Scientist: The target is a putative pterin-4-alpha-carbinolamine dehydratase from a Chloroflexota bacterium, and the starting binder is an antibody Fv with chains HC and LC. Here are the sequences.
Target: MATTKPAKLTEDLINDRMLRLRGWTREDWAISRTVQFRDFKESKAFVDRVAEAAEKEQHHPDIHIEYNKVRLVLSTHSAGGLTDKDFAMAEEIDRLAANR
Starting binder: VH: EVQLQESGPSLVKPSQTLSLTCSVTGDSVTSDHWSWIRKFPGNKLEYMGYISNEGKTYYHPSLKSRISITRDTSKNQYYLQLNSVTTEDTATYYCASGNMDVWGAGTTVTVSS VL: DIVLTQSPATLSVTPGDSVSLSCRASQSVEKYLHWYQQKSHESPRLLIKYASTRESGIPSRFSGSGSGTDFTLSINSVETEDFGMYFCQQLYEAPFTFGGGTKLEIK

Here is the predicted structure of the unmutated complex.
Amino acid sequence: MATTKPAKLTEDLINDRMLRLRGWTREDWAISRTVQFRDFKESKAFVDRVAEAAEKEQHHPDIHIEYNKVRLVLSTHSAGGLTDKDFAMAEEIDRLAANR
Amino acid sequence: EVQLQESGPSLVKPSQTLSLTCSVTGDSVTSDHWSWIRKFPGNKLEYMGYISNEGKTYYHPSLKSRISITRDTSKNQYYLQLNSVTTEDTATYYCASGNMDVWGAGTTVTVSS
Amino acid sequence: DIVLTQSPATLSVTPGDSVSLSCRASQSVEKYLHWYQQKSHESPRLLIKYASTRESGIPSRFSGSGSGTDFTLSINSVETEDFGMYFCQQLYEAPFTFGGGTKLEIK
């Protein structure tokens, strides 16, 4: 019986998937983005929206808040690298960042 | 604001190499994927390939033996080289940003003897 | 390669009409379908990304819908500046192919 697990992406597929995104950088087996806001209040509001999306998708970024900057890091630990879940969440984060 | 502008010859002879430059302003050539697309007579668009923010390349399989996409970070430019051209390579060539939200103005290249 | 089939090839309308343009993919591209407008002597302009997200600066009369294999670009109350070519493109898997286009022209 086959179990469905997120498949670790090959290097070629990661390069293709990165084309869909803007502002994300590759760091070993993760991708990251830093988004800057006017103040701390807006940073926290953004993080709350990201947290809601992450709970809905059951895929959670590492979130680092430094006053008006939020750094998000995505990886699929169970796959030992990047999967389409990482890219789907990155796309949602980009959408939330554009709709500030 | 990101802006892209193609430059290069408008006429190339069959069997020669087509070389085009895309000049990027308003962003670093290392901050995004950058694409080449061409439009044939008759309004048919073909995705040719990209160079990634890390310098990795993708080429359309039908072009893989003749295409090269490179960049020069000091000039903030990226390049298309297409070897052994034929009249079927006559097209308007565009450079474009990552998910193609910004396009250059296009440059028409005619391959003719 | 994923083939995108756009229909109709030409659509003749009067300003004020509302229209729908179709893009059909040979296999599922999920939501990874973009729409572009290209007027004469201009480069393509991104209208809709990810099937339904309007690009910044695009008038609200443009909207996109669909997922998987069937996609629609709708223009409510066509204006004279809307005439030109419309292309779809999939970004699901490389090569990131384009449809053959729909020409929107004045009746």
What does the site look like?

Colleague: It is mostly one helical stretch of the target, D12 to R20, continuing through L21, R22 and W24 to T25 and R26, with E91 from another helix alongside. L13, M18 and L19 are greasy; R17, R20, R22 and R26 are positive; D12, D16 and E91 are negative. In the starting model, HC D27, D32 and D101 form salt bridges with target R22, while HC H33 and Y50 cover the N15 to L19 region. LC K31 pairs with E91, LC Y32 sits on R20 and E91, and LC F96 lies against D16 and L19. Binder numbers simply count along each chain. Every structure here, and every gain, loss or tie, is a computed estimate, not a measurement.

Scientist: Start with LC F96, in CDR-L3. With respect to the target, does the F to Y at position 96 mutant bind more tightly than the baseline?

Colleague: No; binding is predicted to be weaker, so the baseline stands. F96 packs against target D16 and L19. Y96 keeps that packing and adds an H-bond to D16, and HC N53 and LC L91 gain packing too. The contacts therefore don't explain the loss. One possible inference is that the added hydroxyl is costly in a spot that suits a plain ring.

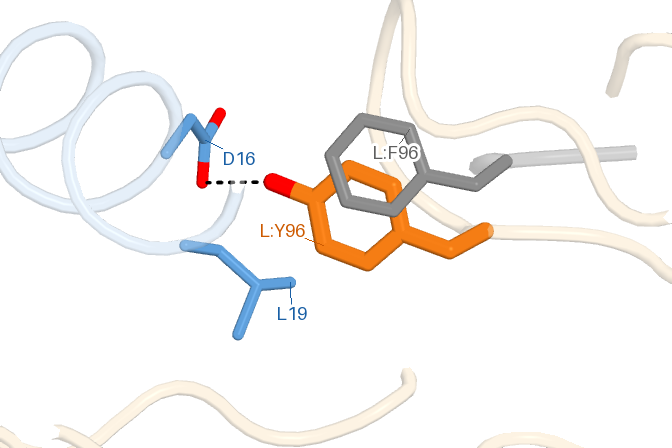
LC F to Y at position 96, with the old side chain in gray, the new one in orange and target residues D16 and L19 in blue. In every panel, a dashed line is a polar contact in that particular model; the text goes by what most predictions agree on, which may be fewer bonds.

Scientist: Next is HC G98, in CDR-H3. Would G to W at position 98 likely compromise the hold of the binder on the target?

Colleague: Yes, and by a large margin in the prediction; the baseline is kept. G98 only grazes target L19. With W98, the model can't settle on a reliable placement, so there are no new contacts to interpret. A likely reason is size: glycine has no side chain, and tryptophan has the bulkiest.

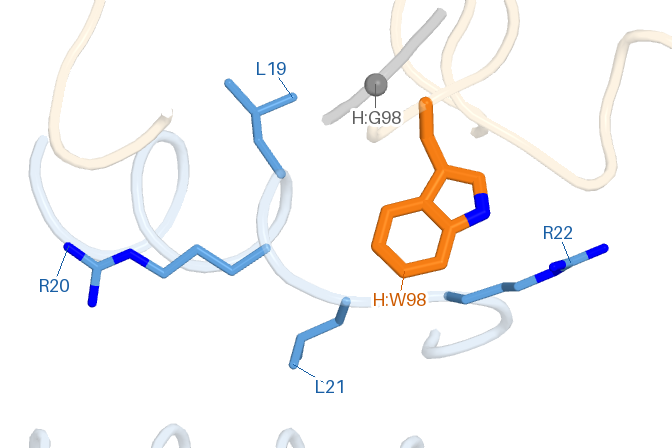
HC G to W at position 98, shown with target residues L19, R20, L21 and R22.

Scientist: Classify the effect on binding of Y to A at position 50 of HC, in CDR-H2: increased, decreased or unchanged?

Colleague: Decreased, by prediction, and the baseline doesn't change. Y50 packs on target N15, D16 and L19, and its side chain H-bonds to D16 and to the backbone of N15 and D16. A50 just brushes L19. Nearby, HC H33 swaps its N15 bond for ones to the backbone of L19 and L21, and the HC D101 salt bridge with R22 disappears. The simplest inference is that alanine is too small and nonpolar to replace what the tyrosine does.

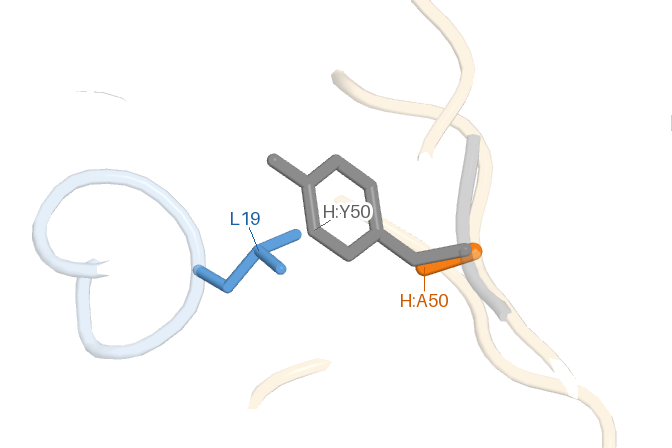
HC Y to A at position 50, with the old binder laid onto the new pose and target residue L19 shown.

Scientist: My supervisor asked me to check HC S35, in CDR-H1. Is the S to Y at position 35 mutant a better binder than the baseline?

Colleague: No, it's predicted to be a much poorer binder, and S35 stays. S35 hardly meets the target, whereas Y35 packs on L19. But HC H33 loses its bond to the N15 backbone and its packing on M18, and HC Y50 loses its packing on N15. LC Y32 does gain an H-bond to R20. The inference is that a large ring here disturbs neighbors that matter more than the contact it adds.

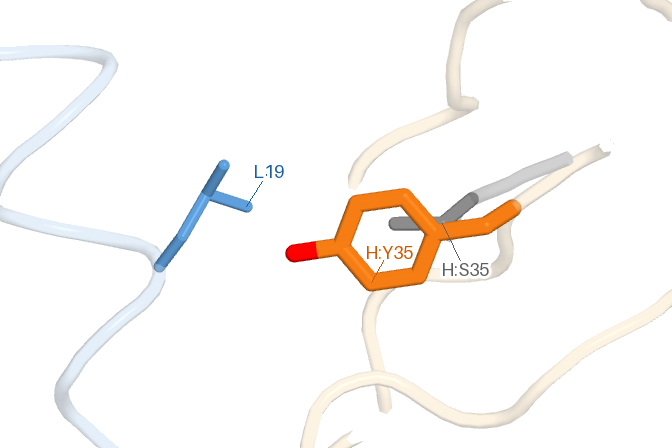
HC S to Y at position 35, shown with target residue L19.

Scientist: Now LC Y32, in CDR-L1. Does Y to Q at position 32 give tighter binding to the target than the baseline?

Colleague: No; the mutant is predicted to bind more weakly, so Y32 remains. Y32 packs on target R20 and E91 and H-bonds to E91. Q32 packs on R20 and H-bonds to it, but no longer reaches E91. Glutamine is polar yet lacks the aromatic ring, which probably leaves it covering less of this charged patch.

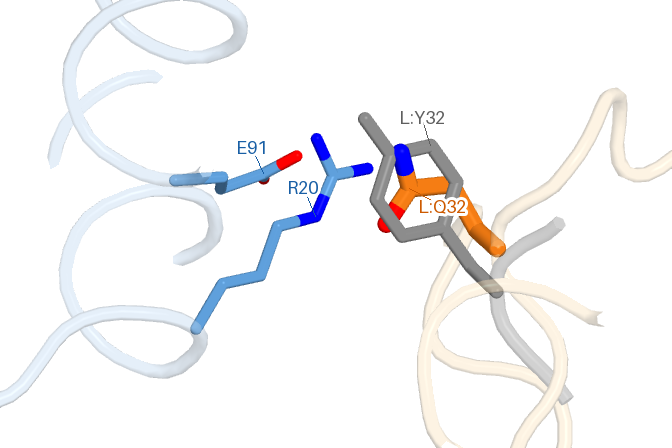
LC Y to Q at position 32, shown with target residues R20 and E91.

Scientist: Would K to Y at position 56 of HC, in CDR-H2, weaken the binder's hold?

Colleague: Unlikely; the hold is predicted to tighten. This mutant becomes the baseline, and Y56 is carried forward. K56 packs on target N15; Y56 does too, and adds an H-bond to D12. Around it, HC H33 now bonds to the backbone of M18 and L21 instead of N15, LC A94 gains a backbone H-bond to D16, and HC Y50 gives up its packing on D16. Tyrosine offers both a ring and a polar group, which plausibly suits N15 beside D12.

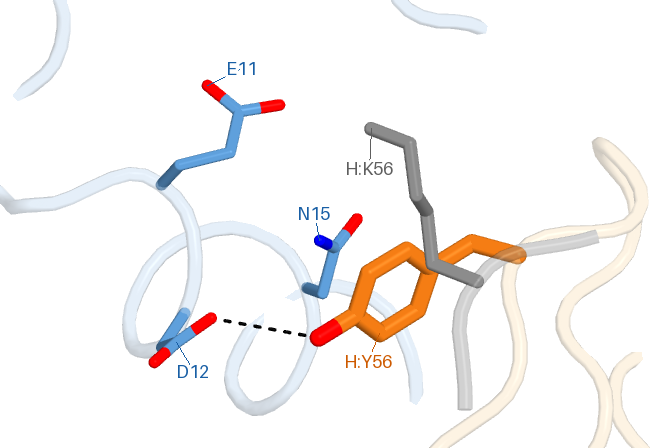
HC K to Y at position 56, shown with target residues E11, D12 and N15.

Scientist: With Y56 in place, how would you classify Y to H at position 92 of LC, in CDR-L3: increased, decreased or unchanged binding?

Colleague: Unchanged, as far as the prediction can tell, so the baseline keeps Y92. Both residues H-bond to target R17 and R20 through their own backbone. That probably explains the tie, since the replacement alters only the side chain.

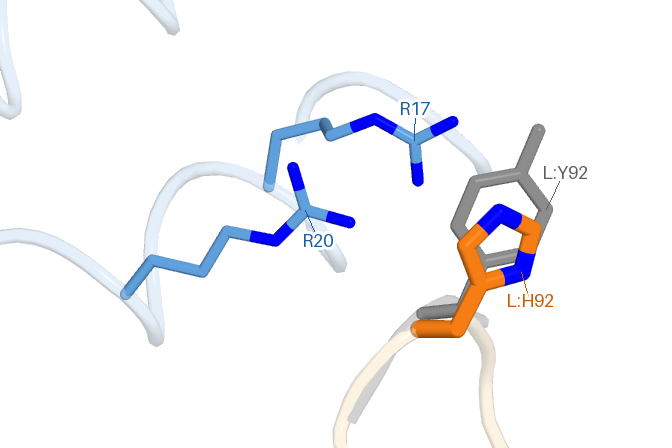
LC Y to H at position 92, shown with target residues R17 and R20.

Scientist: Back to HC Y50, which still H-bonds to D16 and to the backbone of N15 and D16. Is the Y to E at position 50 mutant the better binder?

Colleague: No, it's predicted to be a far poorer one, and Y50 stays. No dependable pose emerges for E50, so its contacts can't be read. Charge offers a reasonable inference: glutamate would put a negative group where the tyrosine meets negative D16.

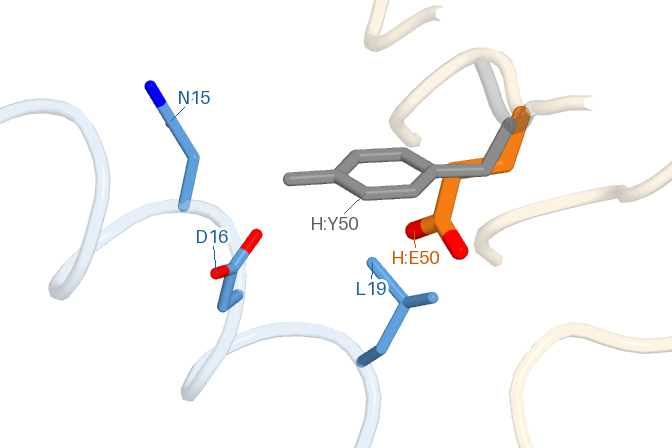
HC Y to E at position 50, with the mutant laid onto the earlier design's pose and target residues N15, D16 and L19 shown.

Scientist: And LC Y32 again, this time Y to D at position 32. Does that mutant bind the target more tightly than the baseline?

Colleague: No, predicted binding is essentially unchanged, and Y32 is retained. Y32 packs on and H-bonds to both R20 and E91. D32 drops E91 but forms a salt bridge with R20. Elsewhere, LC Y50 picks up an H-bond to E91 and loses one to the R20 backbone, while the LC K31 to E91 salt bridge and the HC Y56 to D12 bond go. Opposite charges meeting at R20 may offset those losses, something uncharged Q32 couldn't offer.

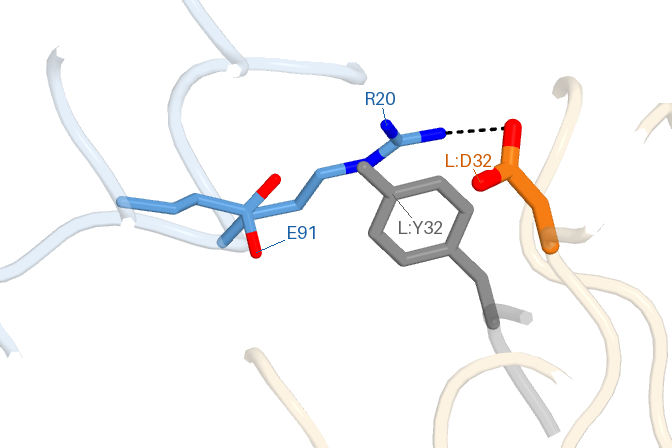
LC Y to D at position 32, shown with target residues R20 and E91.

Scientist: Would Y to Q at position 56 of HC compromise the hold?

Colleague: Yes, likely, according to the prediction; Y56 stays in the baseline. Q56 still packs on target N15 but loses the H-bond to D12, and HC Y50 loses its bond to the N15 backbone. Like the original lysine, glutamine touches N15 without engaging D12. The inference is that a polar chain without the ring is a poorer fit here.

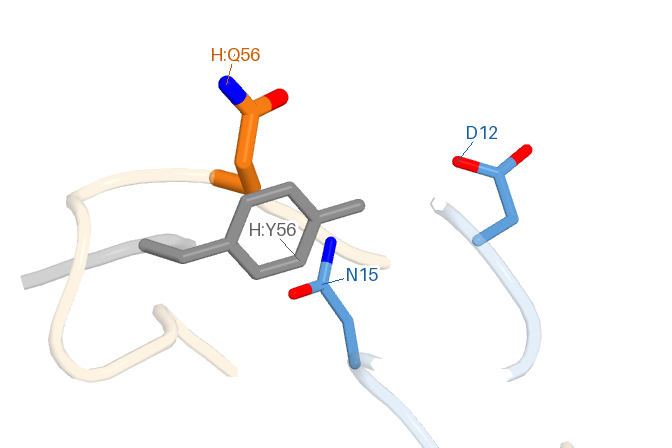
HC Y to Q at position 56, shown with target residues D12 and N15.

Scientist: Classify N to R at position 99 of HC, in CDR-H3. Is binding increased, decreased or unchanged?

Colleague: Increased, by prediction. This mutant is the new baseline, carrying both Y56 and R99. N99 merely skims target L19 and R22, while R99 packs on R20 and R22. It also brings like charges close at R22, and LC Y50 loses its bond to the R20 backbone. Presumably the longer side chain's extra coverage outweighs that repulsion.

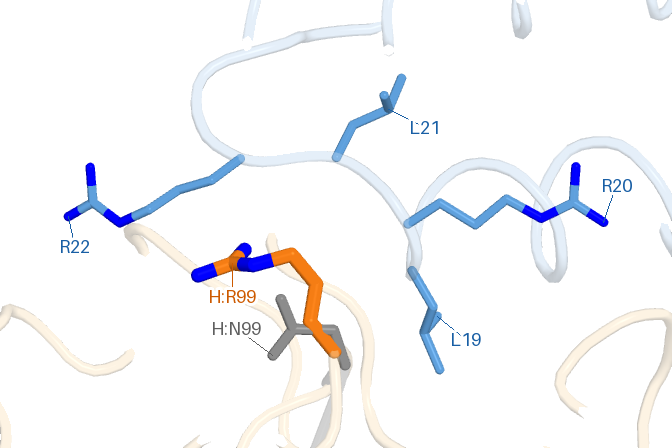
HC N to R at position 99, shown with target residues L19, R20, L21 and R22.

Scientist: LC Y50, in CDR-L2, has now lost that bond. Is the Y to T at position 50 mutant a better binder than the baseline?

Colleague: No, they're predicted to be on par, so Y50 stays. Y50 has only slight contact with target R20, and T50 has no lasting contact at all. LC K31 also comes near R95, another positive charge. With so little contact to lose, a tie is unsurprising.

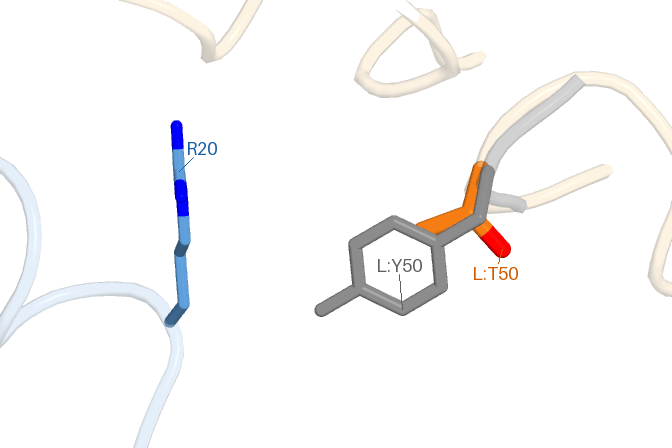
LC Y to T at position 50, shown with target residue R20.

Scientist: Does A to S at position 94 of LC, in CDR-L3, tighten binding relative to the baseline?

Colleague: No, the prediction shows essentially no change, and A94 is kept. Both residues H-bond to target D16 through their backbone. S94 adds a side-chain H-bond to D16, but this brings no predicted benefit, perhaps because the backbone already does the job.

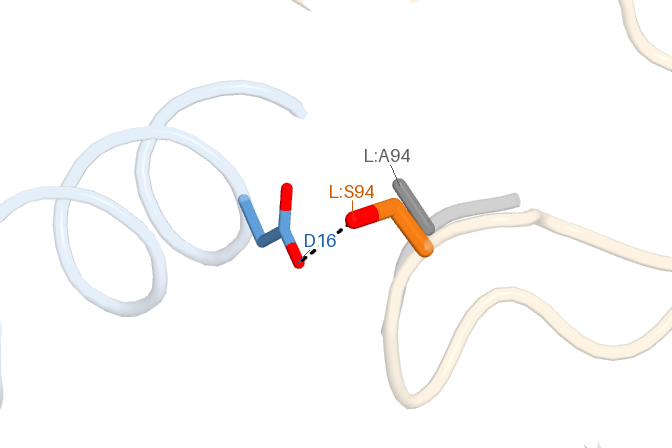
LC A to S at position 94, shown with target residue D16.

Scientist: Beside it is LC E93. Would E to G at position 93 harm the hold?

Colleague: Unlikely; the hold is predicted to stay about the same, and the baseline keeps E93. E93 lightly touches target L13 and D16, and G93 only D16. The side chain probably contributes little.

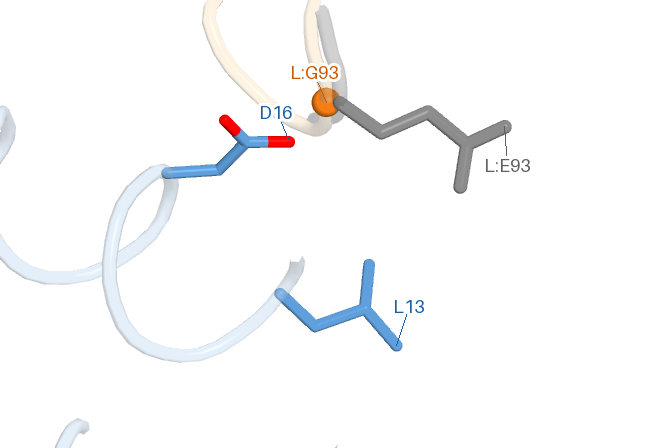
LC E to G at position 93, shown with target residues L13 and D16.

Scientist: And L to R at position 91 of LC, also in CDR-L3: increased, decreased or unchanged?

Colleague: Decreased, by prediction, so L91 remains. L91 has a marginal contact with target R20; R91 has equally marginal ones with L19 and R20, and LC A94 loses its backbone H-bond to D16. A likely factor is the extra positive charge beside R20.

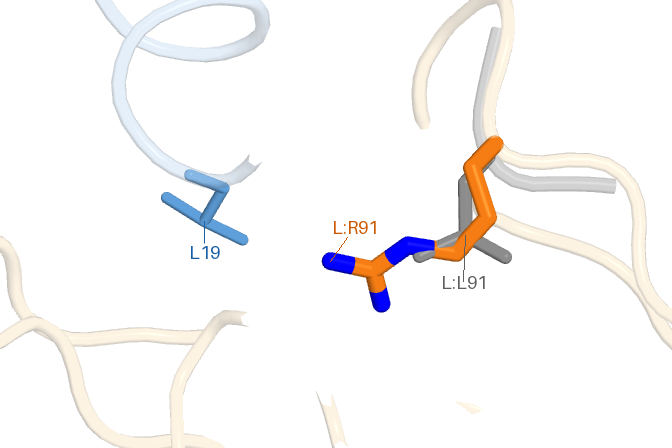
LC L to R at position 91, shown with target residue L19.

Scientist: So which design is the overall best?

Colleague: The one with Y56 and R99 in HC and LC unchanged. It is predicted to bind far better than the starting design.
Final binder: VH: EVQLQESGPSLVKPSQTLSLTCSVTGDSVTSDHWSWIRKFPGNKLEYMGYISNEGYTYYHPSLKSRISITRDTSKNQYYLQLNSVTTEDTATYYCASGRMDVWGAGTTVTVSS VL: DIVLTQSPATLSVTPGDSVSLSCRASQSVEKYLHWYQQKSHESPRLLIKYASTRESGIPSRFSGSGSGTDFTLSINSVETEDFGMYFCQQLYEAPFTFGGGTKLEIK

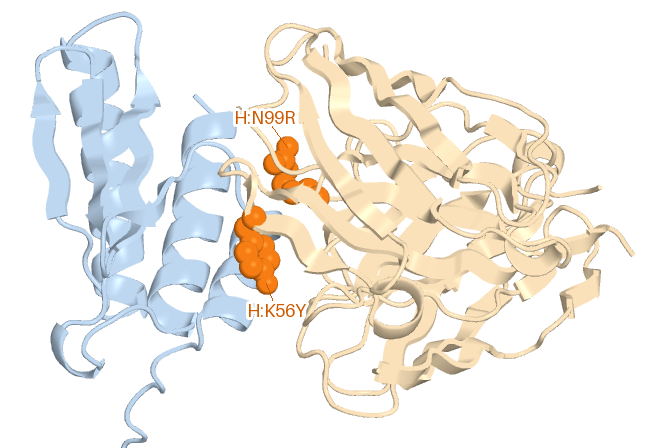
The whole final complex, with the target in pale blue, the binder in pale orange and the side chains that differ from the start as orange spheres.

Scientist: What does this target want from a binder?

Colleague: The predictions favor a tyrosine at HC 50, against N15, D16 and L19; alanine does worse there, and glutamate much worse. They also favor tyrosine at HC 56, over lysine or glutamine, for N15 and D12. At HC 99, a long side chain that covers R20 and R22 beats asparagine, even with arginine's like charge. HC D27 and D32 pair with R22 in the final model, though neither was varied.

On LC, position 32 should engage R20: tyrosine and aspartate come out level, while glutamine falls behind. Position 96 favors plain phenylalanine over tyrosine, for reasons the contacts leave open. LC 92 and 94 work through their backbone, so the side chains tried there matter little, as do those at LC 50 and 93.

Avoid large aromatics at HC 35 and 98, a negative charge at HC 50 near D16, and arginine at LC 91 near R20. A new contact isn't enough by itself: Y35 and Y96 both gain one and are still predicted to bind worse.